Client: My target is a NADAR family protein from Actinomycetes, possibly a single domain of it: MEGEVYPSVEHAYWALSAAEAADRTRIRQAPSAREARERGGRARRRADWPRLRLAVMAALLRAKFTQHPALAEVLVSTGEAPISYTGAAESPFWRDAPGGAGRNWTGRLLEVVRAELLLRRSGPVPP

The starting binder is this nanobody: QVQLQESGGGLVQPGGSLRLSCAASGDIDDFYVMGWYRQAPGHQRELVAVKIDDGRANYTESVKGRFTISRDNARKMVYLQMNSLKPEDTAVYYCNAYDNGDIVNFDDIEDYWGQGTQVTVSS

Predicted structure:
Amino acid sequence: MEGEVYPSVEHAYWALSAAEAADRTRIRQAPSAREARERGGRARRRADWPRLRLAVMAALLRAKFTQHPALAEVLVSTGEAPISYTGAAESPFWRDAPGGAGRNWTGRLLEVVRAELLLRRSGPVPP
Amino acid sequence: QVQLQESGGGLVQPGGSLRLSCAASGDIDDFYVMGWYRQAPGHQRELVAVKIDDGRANYTESVKGRFTISRDNARKMVYLQMNSLKPEDTAVYYCNAYDNGDIVNFDDIEDYWGQGTQVTVSS
């Protein structure tokens, strides 16, 4: 995943978002996911980040559930239920918001990864 | 430190039964999900069964109806009851546990593994 080892999705997301190499190092070295988010929030963003962030998160979530099959089972166990992320610190791009104002991309990507896991279990799709 | 220790492996004839146990020790009170993996020679380690803290269980297709995972949270134990054993069940079985598990949570993932216990089903 980008050639770097990251302790958590938060570490990877924020480090990859940072414009300056020094900030990427500080974020990567954070002792916890919470500290990585805090350091990441203070760092200057890459100019192209709005164009990249969705694909980066998708790759990170796929990697998480590939590396942790037991957590993949938890994700699949949610069936077809809508997944909503409502974290208070997240932007409306990533979270659901009251009155349907948020775009909930975190939840939408998890639904995509859930479906991809089910497809892999079904085997080849007949012609 | 959290440690997982498997026991209950051994040699059994086809059609026989074994019960694997996994004891957790250390300063962890609960696990979100616990499970069993197995690895046969020349194969990748594969998930066999999981037990989620809300009571749900899932099994790989090849063991459904034959294996049952259960937990005793008071004793910090997880078990795998294996019935109707087949030669293809021969593998090293590993206990695995996660101490957090909100699937939308991007926090640090802390998982734990045992050393493995050998199960041999010889025809």
């Amino acid at each position: 995943m980008e050639g770097e080892v990251y302790p958590s999705v938060e570490h990877a997301y924020w480090a990859l978002s940072a414009a300056e190499a020094a900030d990427r190092t500080r974020i990567r070295q954070a002792p916890s996911a919470r500290e990585a988010r805090e350091r990441g929030g203070r760092a200057r963003r890459r100019a192209d980040w709005p164009r990249l962030r969705l694909a980066v998160m998708a790759a990170l979530l796929r990697a998480k559930f590939t590396q942790h099959p037991a957590l993949a089972e938890v994700l699949v166990s949610t069936g077809e239920a809508p997944i909503s992320y409502t974290g208070a610190a997240e932007s409306p791009f990533w979270r659901d918001a009251p009155g349907g104002a948020g775009r909930n991309w975190t939840g939408r990507l998890l639904e995509v990864v859930r479906a991809e896991l089910l497809l892999r279990r079904s085997g080849p799709v007949p012609p | 430190q959290v440690q997982l220790q498997e026991s209950g492996g051994g040699l059994v004839q086809p059609g026989g039964s074994l019960r694997l146990s996994c004891a957790a020790s250390g300063d962890i009170d609960d696990f979100y999900v616990m499970g069993w993996y197995r690895q046969a020679p020349g194969h990748q380690r594969e998930l066999v069964a999981v037990k989620i803290d809300d009571g749900r269980a899932n099994y790989t297709e090849s063991v459904k109806g034959r294996f049952t995972i259960s937990r005793d949270n008071a004793r910090k134990m997880v078990y795998l009851q294996m019935n109707s054993l087949k030669p293809e069940d021969t593998a090293v079985y590993y206990c695995n546990a996660y101490d957090n598990g909100d699937i939308v949570n991007f926090d640090d993932i802390e998982d734990y593994w045992g050393q493995g216990t050998q199960v041999t089903v010889s025809s």

How does it sit?

Consultant: The structures are modeled, so every effect on binding is a prediction too. Numbering is sequential along each chain, with no antibody scheme. The nanobody's CDR1, CDR2 and nearby framework lie against the target's helical stretch from Pro69 to Ser77. CDR3 hydrogen-bonds to target Lys64 and His68 and reaches across to Val9, Glu10 and Ala33.

Client: Take two CDR3 mutations: phenylalanine in place of Val104, which touches target Tyr85 and Leu110, and leucine in place of Phe106, which touches target Val9, Glu10 and Thr106.

Consultant: This design ranks better and becomes the baseline. Phe104 meets target Leu75, Thr78, Ile83 and Leu110. Leu106 lies against target Val9, Glu10, Met57 and Tyr85, with a backbone hydrogen bond to Glu10. The hydrophobic bulk may be better distributed, though neither mutation can be credited alone.

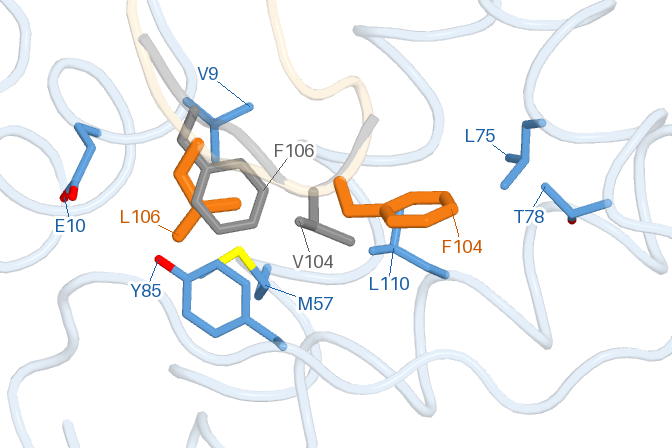
Phenylalanine in place of Val104 and leucine in place of Phe106, with old side chains gray, new ones orange, and target residues including Glu10, Leu75 and Tyr85 blue. Only one of the repeated predictions is pictured each time, with dashes for its possible hydrogen bonds; some don't hold up in repeat predictions, and the text doesn't count them.

Client: Binder Asp108 touches target Ser32 and Ala33, hydrogen-bonding to the latter's backbone. What about valine in its place?

Consultant: That is predicted to impair binding. Val108 rests on target Pro7 instead. Neighboring contacts shift too, but the likely cost is the hydrogen bond, which valine's side chain cannot make.

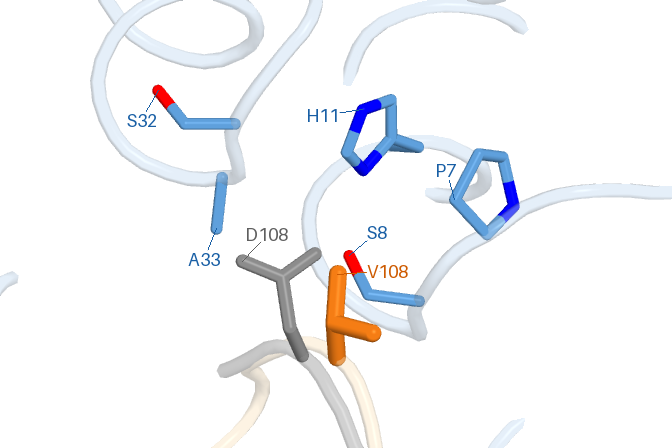
Valine in place of Asp108, with target Pro7, Ser32 and Ala33.

Client: And asparagine in place of Asp108, at that same patch?

Consultant: It also ranks worse. Asn108 keeps the hydrogen bond but trades packing against target Ser32 and Ala33 for Pro7. The bond alone seems insufficient, so aspartate's charge or fit may matter.

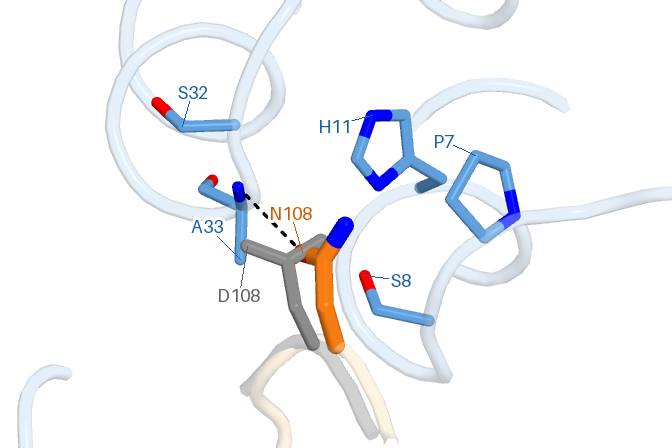
Asparagine in place of Asp108, with target Pro7, Ser32 and Ala33.

Client: In CDR1, how does methionine do in place of Tyr32, which leans on target Val74?

Consultant: It is predicted to be tolerated, ranking about level, and the baseline stays. Met32 only grazes target Leu71, suggesting that the tyrosine's contact contributes little.

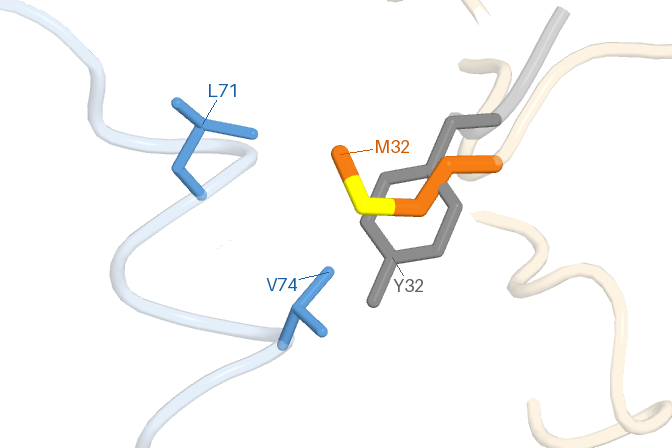
Methionine in place of Tyr32, with target Leu71 and Val74.

Client: CDR3's Tyr98 hydrogen-bonds to target His68 and packs against it, Ala70 and Leu71. What about histidine in its place?

Consultant: The mutation is predicted to be damaging. His98 still touches target His68 and Leu71, but the hydrogen bond and Ala70 contact disappear, probably because it lacks tyrosine's reach.

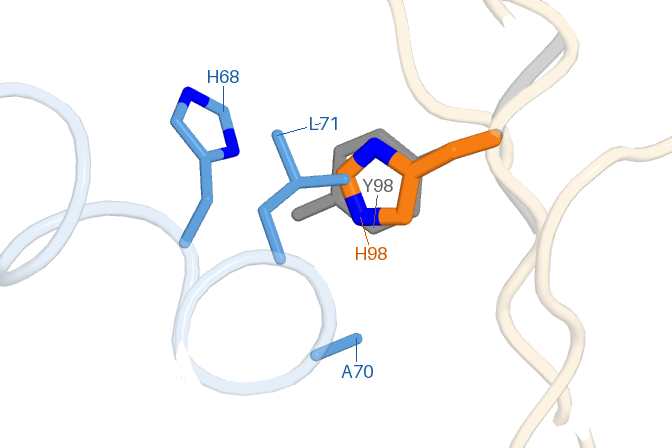
Histidine in place of Tyr98, with target His68, Ala70 and Leu71.

Client: Consider phenylalanine in place of Asp107, a CDR3 residue that just brushes target Ser8, Glu10 and Ala33.

Consultant: That ranks far worse. Phe107 gains packing against target Glu10, Met57 and Tyr85, but binder Ile103 and Asn105 lose their backbone hydrogen bonds to target Lys64. Accommodating the ring apparently pulls the loop out of position.

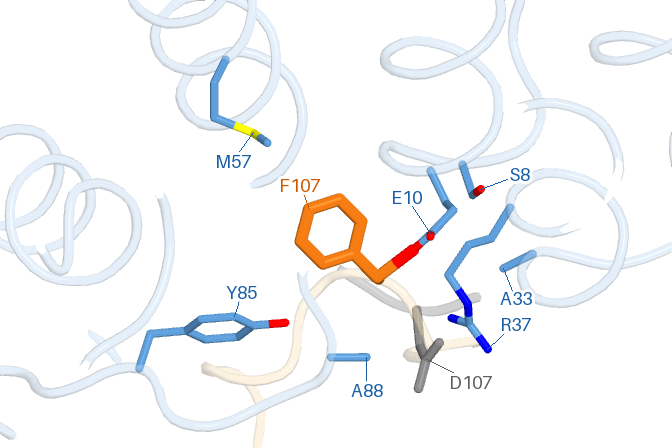
Phenylalanine in place of Asp107, with target Glu10, Met57 and Tyr85.

Client: Suppose histidine in place of Tyr98 comes with threonine in place of Ile109, a CDR3 residue touching target Lys64, His68 and Leu71.

Consultant: Together they are predicted to impair binding. His98 again lacks its hydrogen bond. Thr109 keeps target Lys64 and adds a backbone bond to Pro7, while binder Asp111 bonds to target His68. These gains may not repay the packing lost at binder positions 108 and 109, though threonine's own effect is unclear.

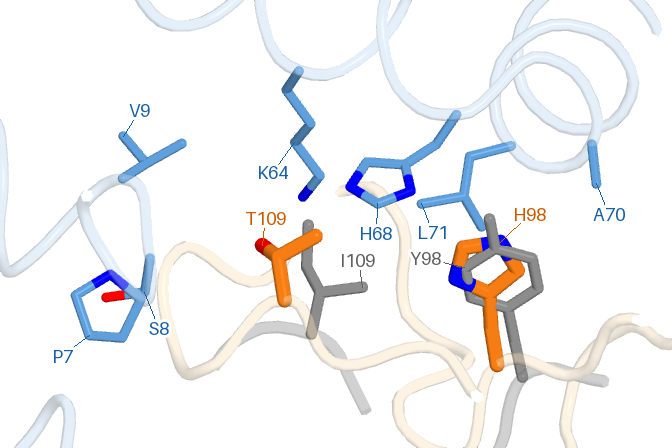
Histidine in place of Tyr98 and threonine in place of Ile109, with target Pro7, Lys64 and His68.

Client: CDR2's Asn58 touches and hydrogen-bonds to target Glu73. What does arginine do in its place?

Consultant: The ranking is about the same, so the baseline stands. Arg58 forms a salt bridge with target Glu73 but also approaches target Arg121, whose like charge may cancel the benefit.

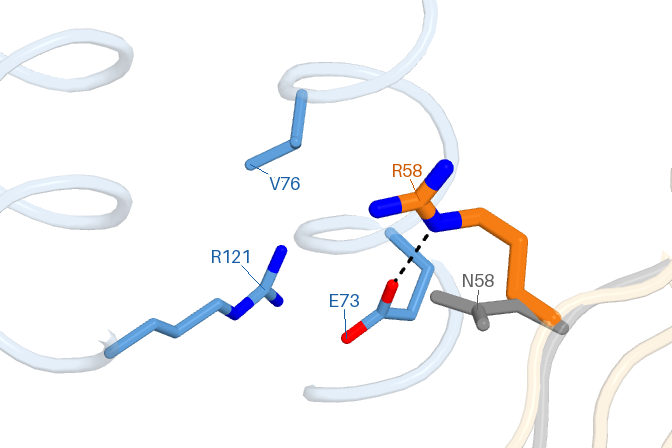
Arginine in place of Asn58, with target Glu73 and Arg121.

Client: What about asparagine in place of Tyr98, the ring against target His68, Ala70 and Leu71?

Consultant: It is predicted to be severely damaging. No reliable binding arrangement emerges, so there are no contacts to interpret. Alongside histidine, it suggests that this site needs tyrosine's size and reach.

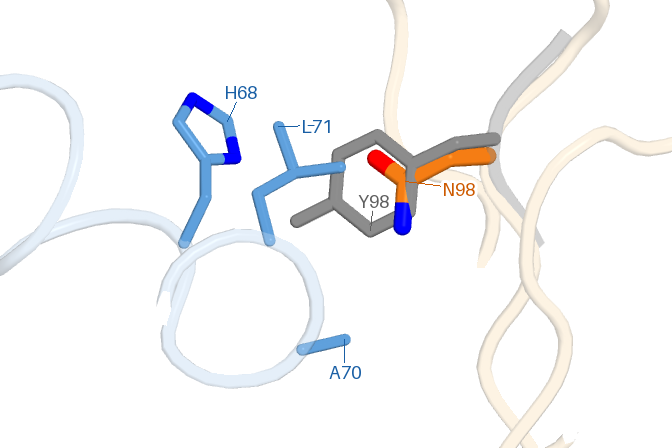
Asparagine in place of Tyr98, with target His68, Ala70 and Leu71.

Client: And proline in place of Val50, which sits in CDR2 against target Ala70 and Glu73?

Consultant: This design ranks far worse, and its placement on the target is uncertain. Proline has no backbone amide hydrogen and might distort the nanobody's strand here.

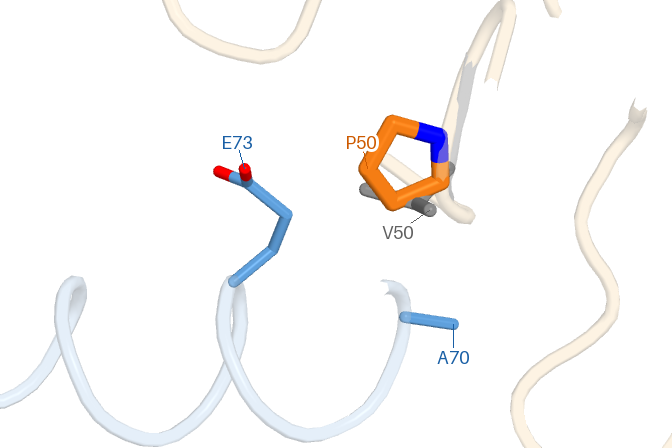
Proline in place of Val50, overlaid on the baseline's pose, with target Ala70 and Glu73.

Client: CDR1's Val33 touches target Val74. How does tryptophan fare in its place?

Consultant: It is predicted to impair binding greatly. The complex cannot be modeled with confidence, but so large a ring plausibly has no room against the helix.

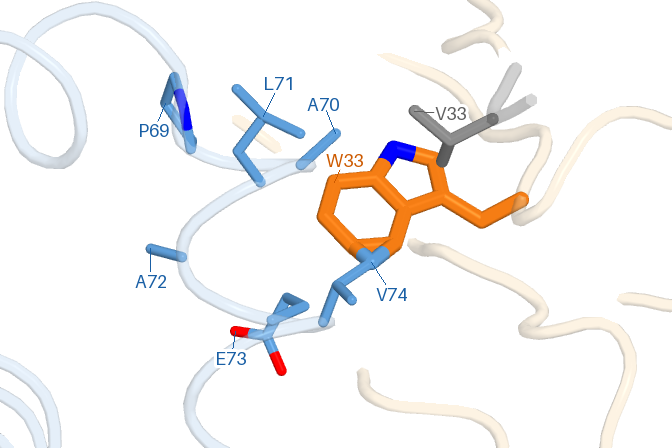
Tryptophan in place of Val33, with target Pro69 through Val74.

Client: CDR3's Ile103 nestles against target Leu71, Val74 and Leu75, its backbone bonding to Lys64. What about leucine in its place?

Consultant: Leucine ranks worse. It keeps the same contacts, so they do not explain the result; the position of the side chain's branch may matter.

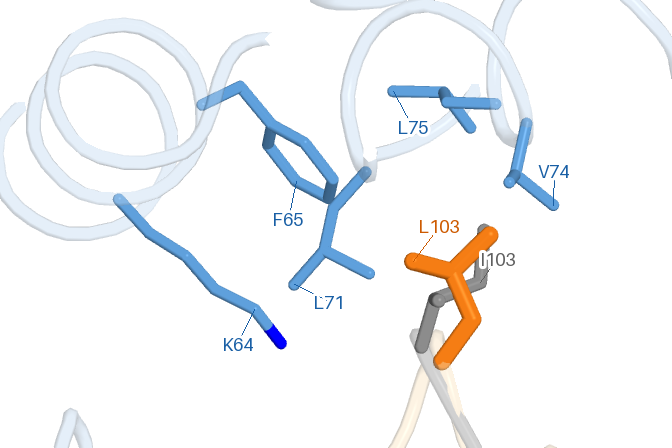
Leucine in place of Ile103, with target Leu71, Val74 and Leu75.

Client: And valine in place of Ile103, in that same hydrophobic patch?

Consultant: That is predicted to be advantageous, and it joins the baseline. Val103 keeps those contacts and adds target Phe65, while binder Asp102 gains a backbone bond to target Lys64. Valine branches beside the backbone like isoleucine, and its smaller size may let the loop settle closer.

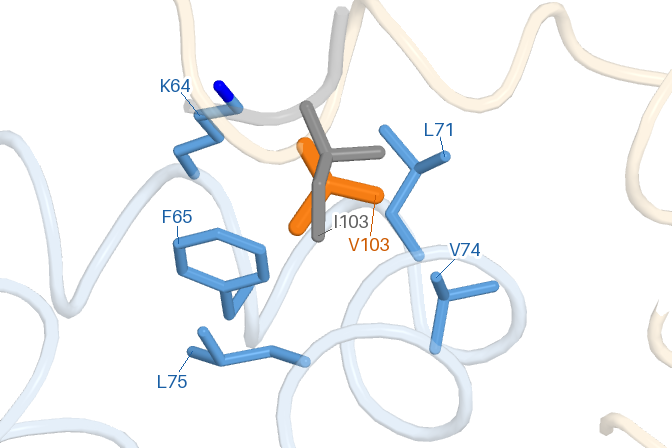
Valine in place of Ile103, with target Lys64, Phe65 and Leu71.

Client: What happens with proline in place of Ile109, which lies against target Lys64, His68 and Leu71?

Consultant: The design ranks far worse. Pro109 retains target His68 and Leu71 but loses Lys64, and binder Asp108 loses its bond to target Ala33. Proline's constrained backbone probably bends this stretch unfavorably.

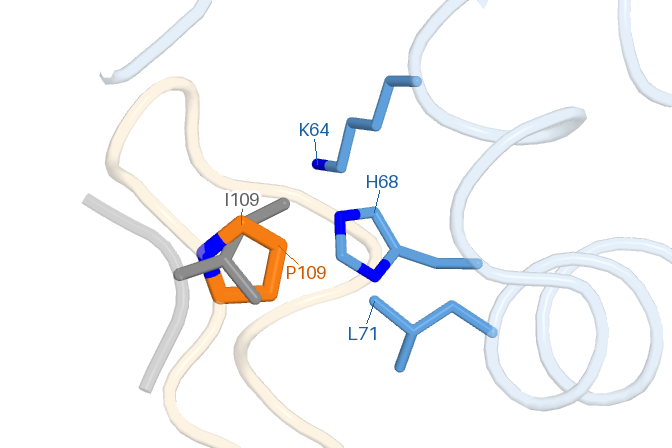
Proline in place of Ile109, with target Lys64, His68 and Leu71.

Client: Consider arginine in place of Val103 with glycine in place of Asn105. Both existing residues bond to target Lys64 through their backbones, and the valine fills the hydrophobic patch.

Consultant: The pair is predicted to be highly damaging. Gly105 keeps its bond, whereas Arg103 merely skims target Lys64 and Leu71. A long, charged side chain likely suits this patch poorly, but glycine may also loosen the loop, and their effects cannot be separated.

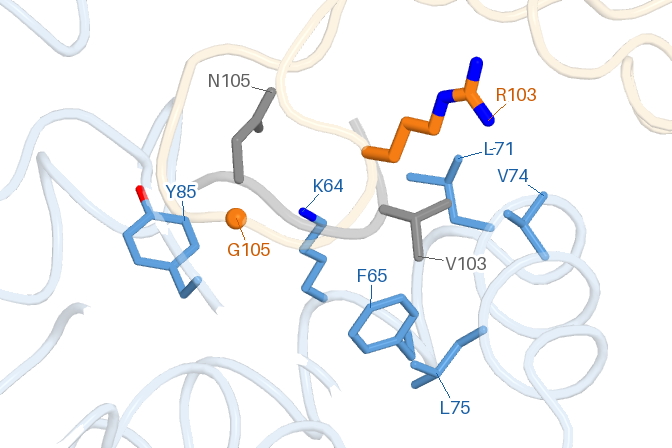
Arginine in place of Val103 and glycine in place of Asn105, with target Lys64, Phe65 and Leu71.

Client: CDR3's Asp102 touches target Leu71 and bonds through its backbone to Lys64. What about threonine in its place?

Consultant: It is predicted to improve binding and is carried forward. Thr102 keeps the bond and loses the Leu71 contact, while binder Ile52 gains target Glu73. These shifts offer no clear explanation, though removing a charge beside a hydrophobic surface may help.

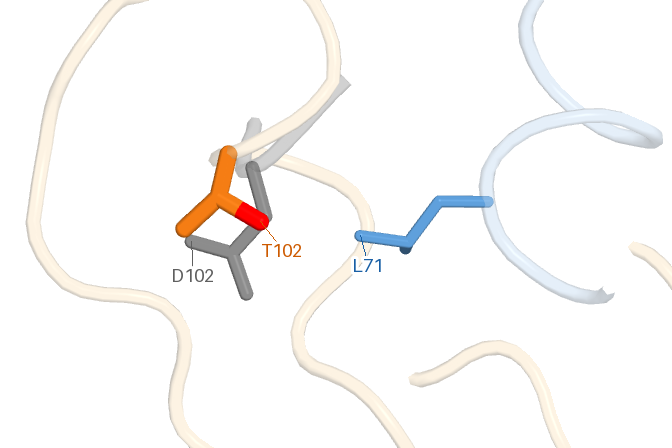
Threonine in place of Asp102, with target Leu71.

Client: Which design is best overall?

Consultant: The one carrying Thr102, Val103, Phe104 and Leu106, which ranks far better than the start and has a confidently predicted interface. Its sequence is: QVQLQESGGGLVQPGGSLRLSCAASGDIDDFYVMGWYRQAPGHQRELVAVKIDDGRANYTESVKGRFTISRDNARKMVYLQMNSLKPEDTAVYYCNAYDNGTVFNLDDIEDYWGQGTQVTVSS

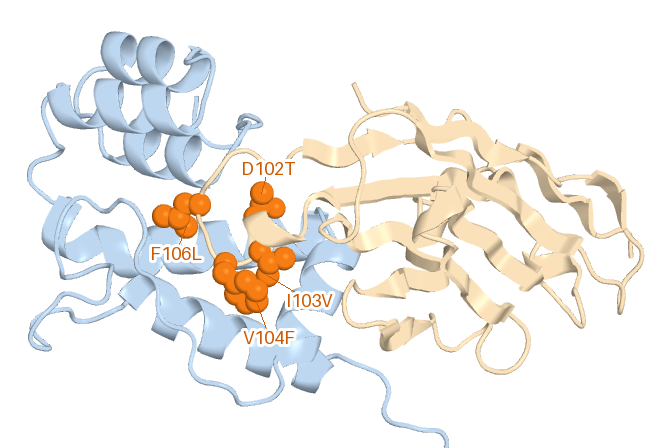
The whole final complex, with the target pale blue, the binder pale orange, and side chains that differ from the start as orange spheres.

Client: What does this target want from a binder?

Consultant: The predictions favor a CDR3 whose backbone bonds to target Lys64 from positions 102, 103 and 105. They prefer threonine to aspartate at 102, and compact, branched valine at 103 against target Phe65, Leu71, Val74 and Leu75. The binder's hydrophobic Phe104 and Leu106 are favored as a pair. So is keeping Tyr98 for its ring and bond to target His68, Asp108 for its polar fit at target Ala33, and Ile109 for its packing.

Binder positions 32 and 58 each tolerate a substitution, without gain. The predictions argue against proline at 50 or 109, large rings at 33 or 107, smaller polar residues at 98, and added contacts that come at the expense of the loop's bonds to target Lys64.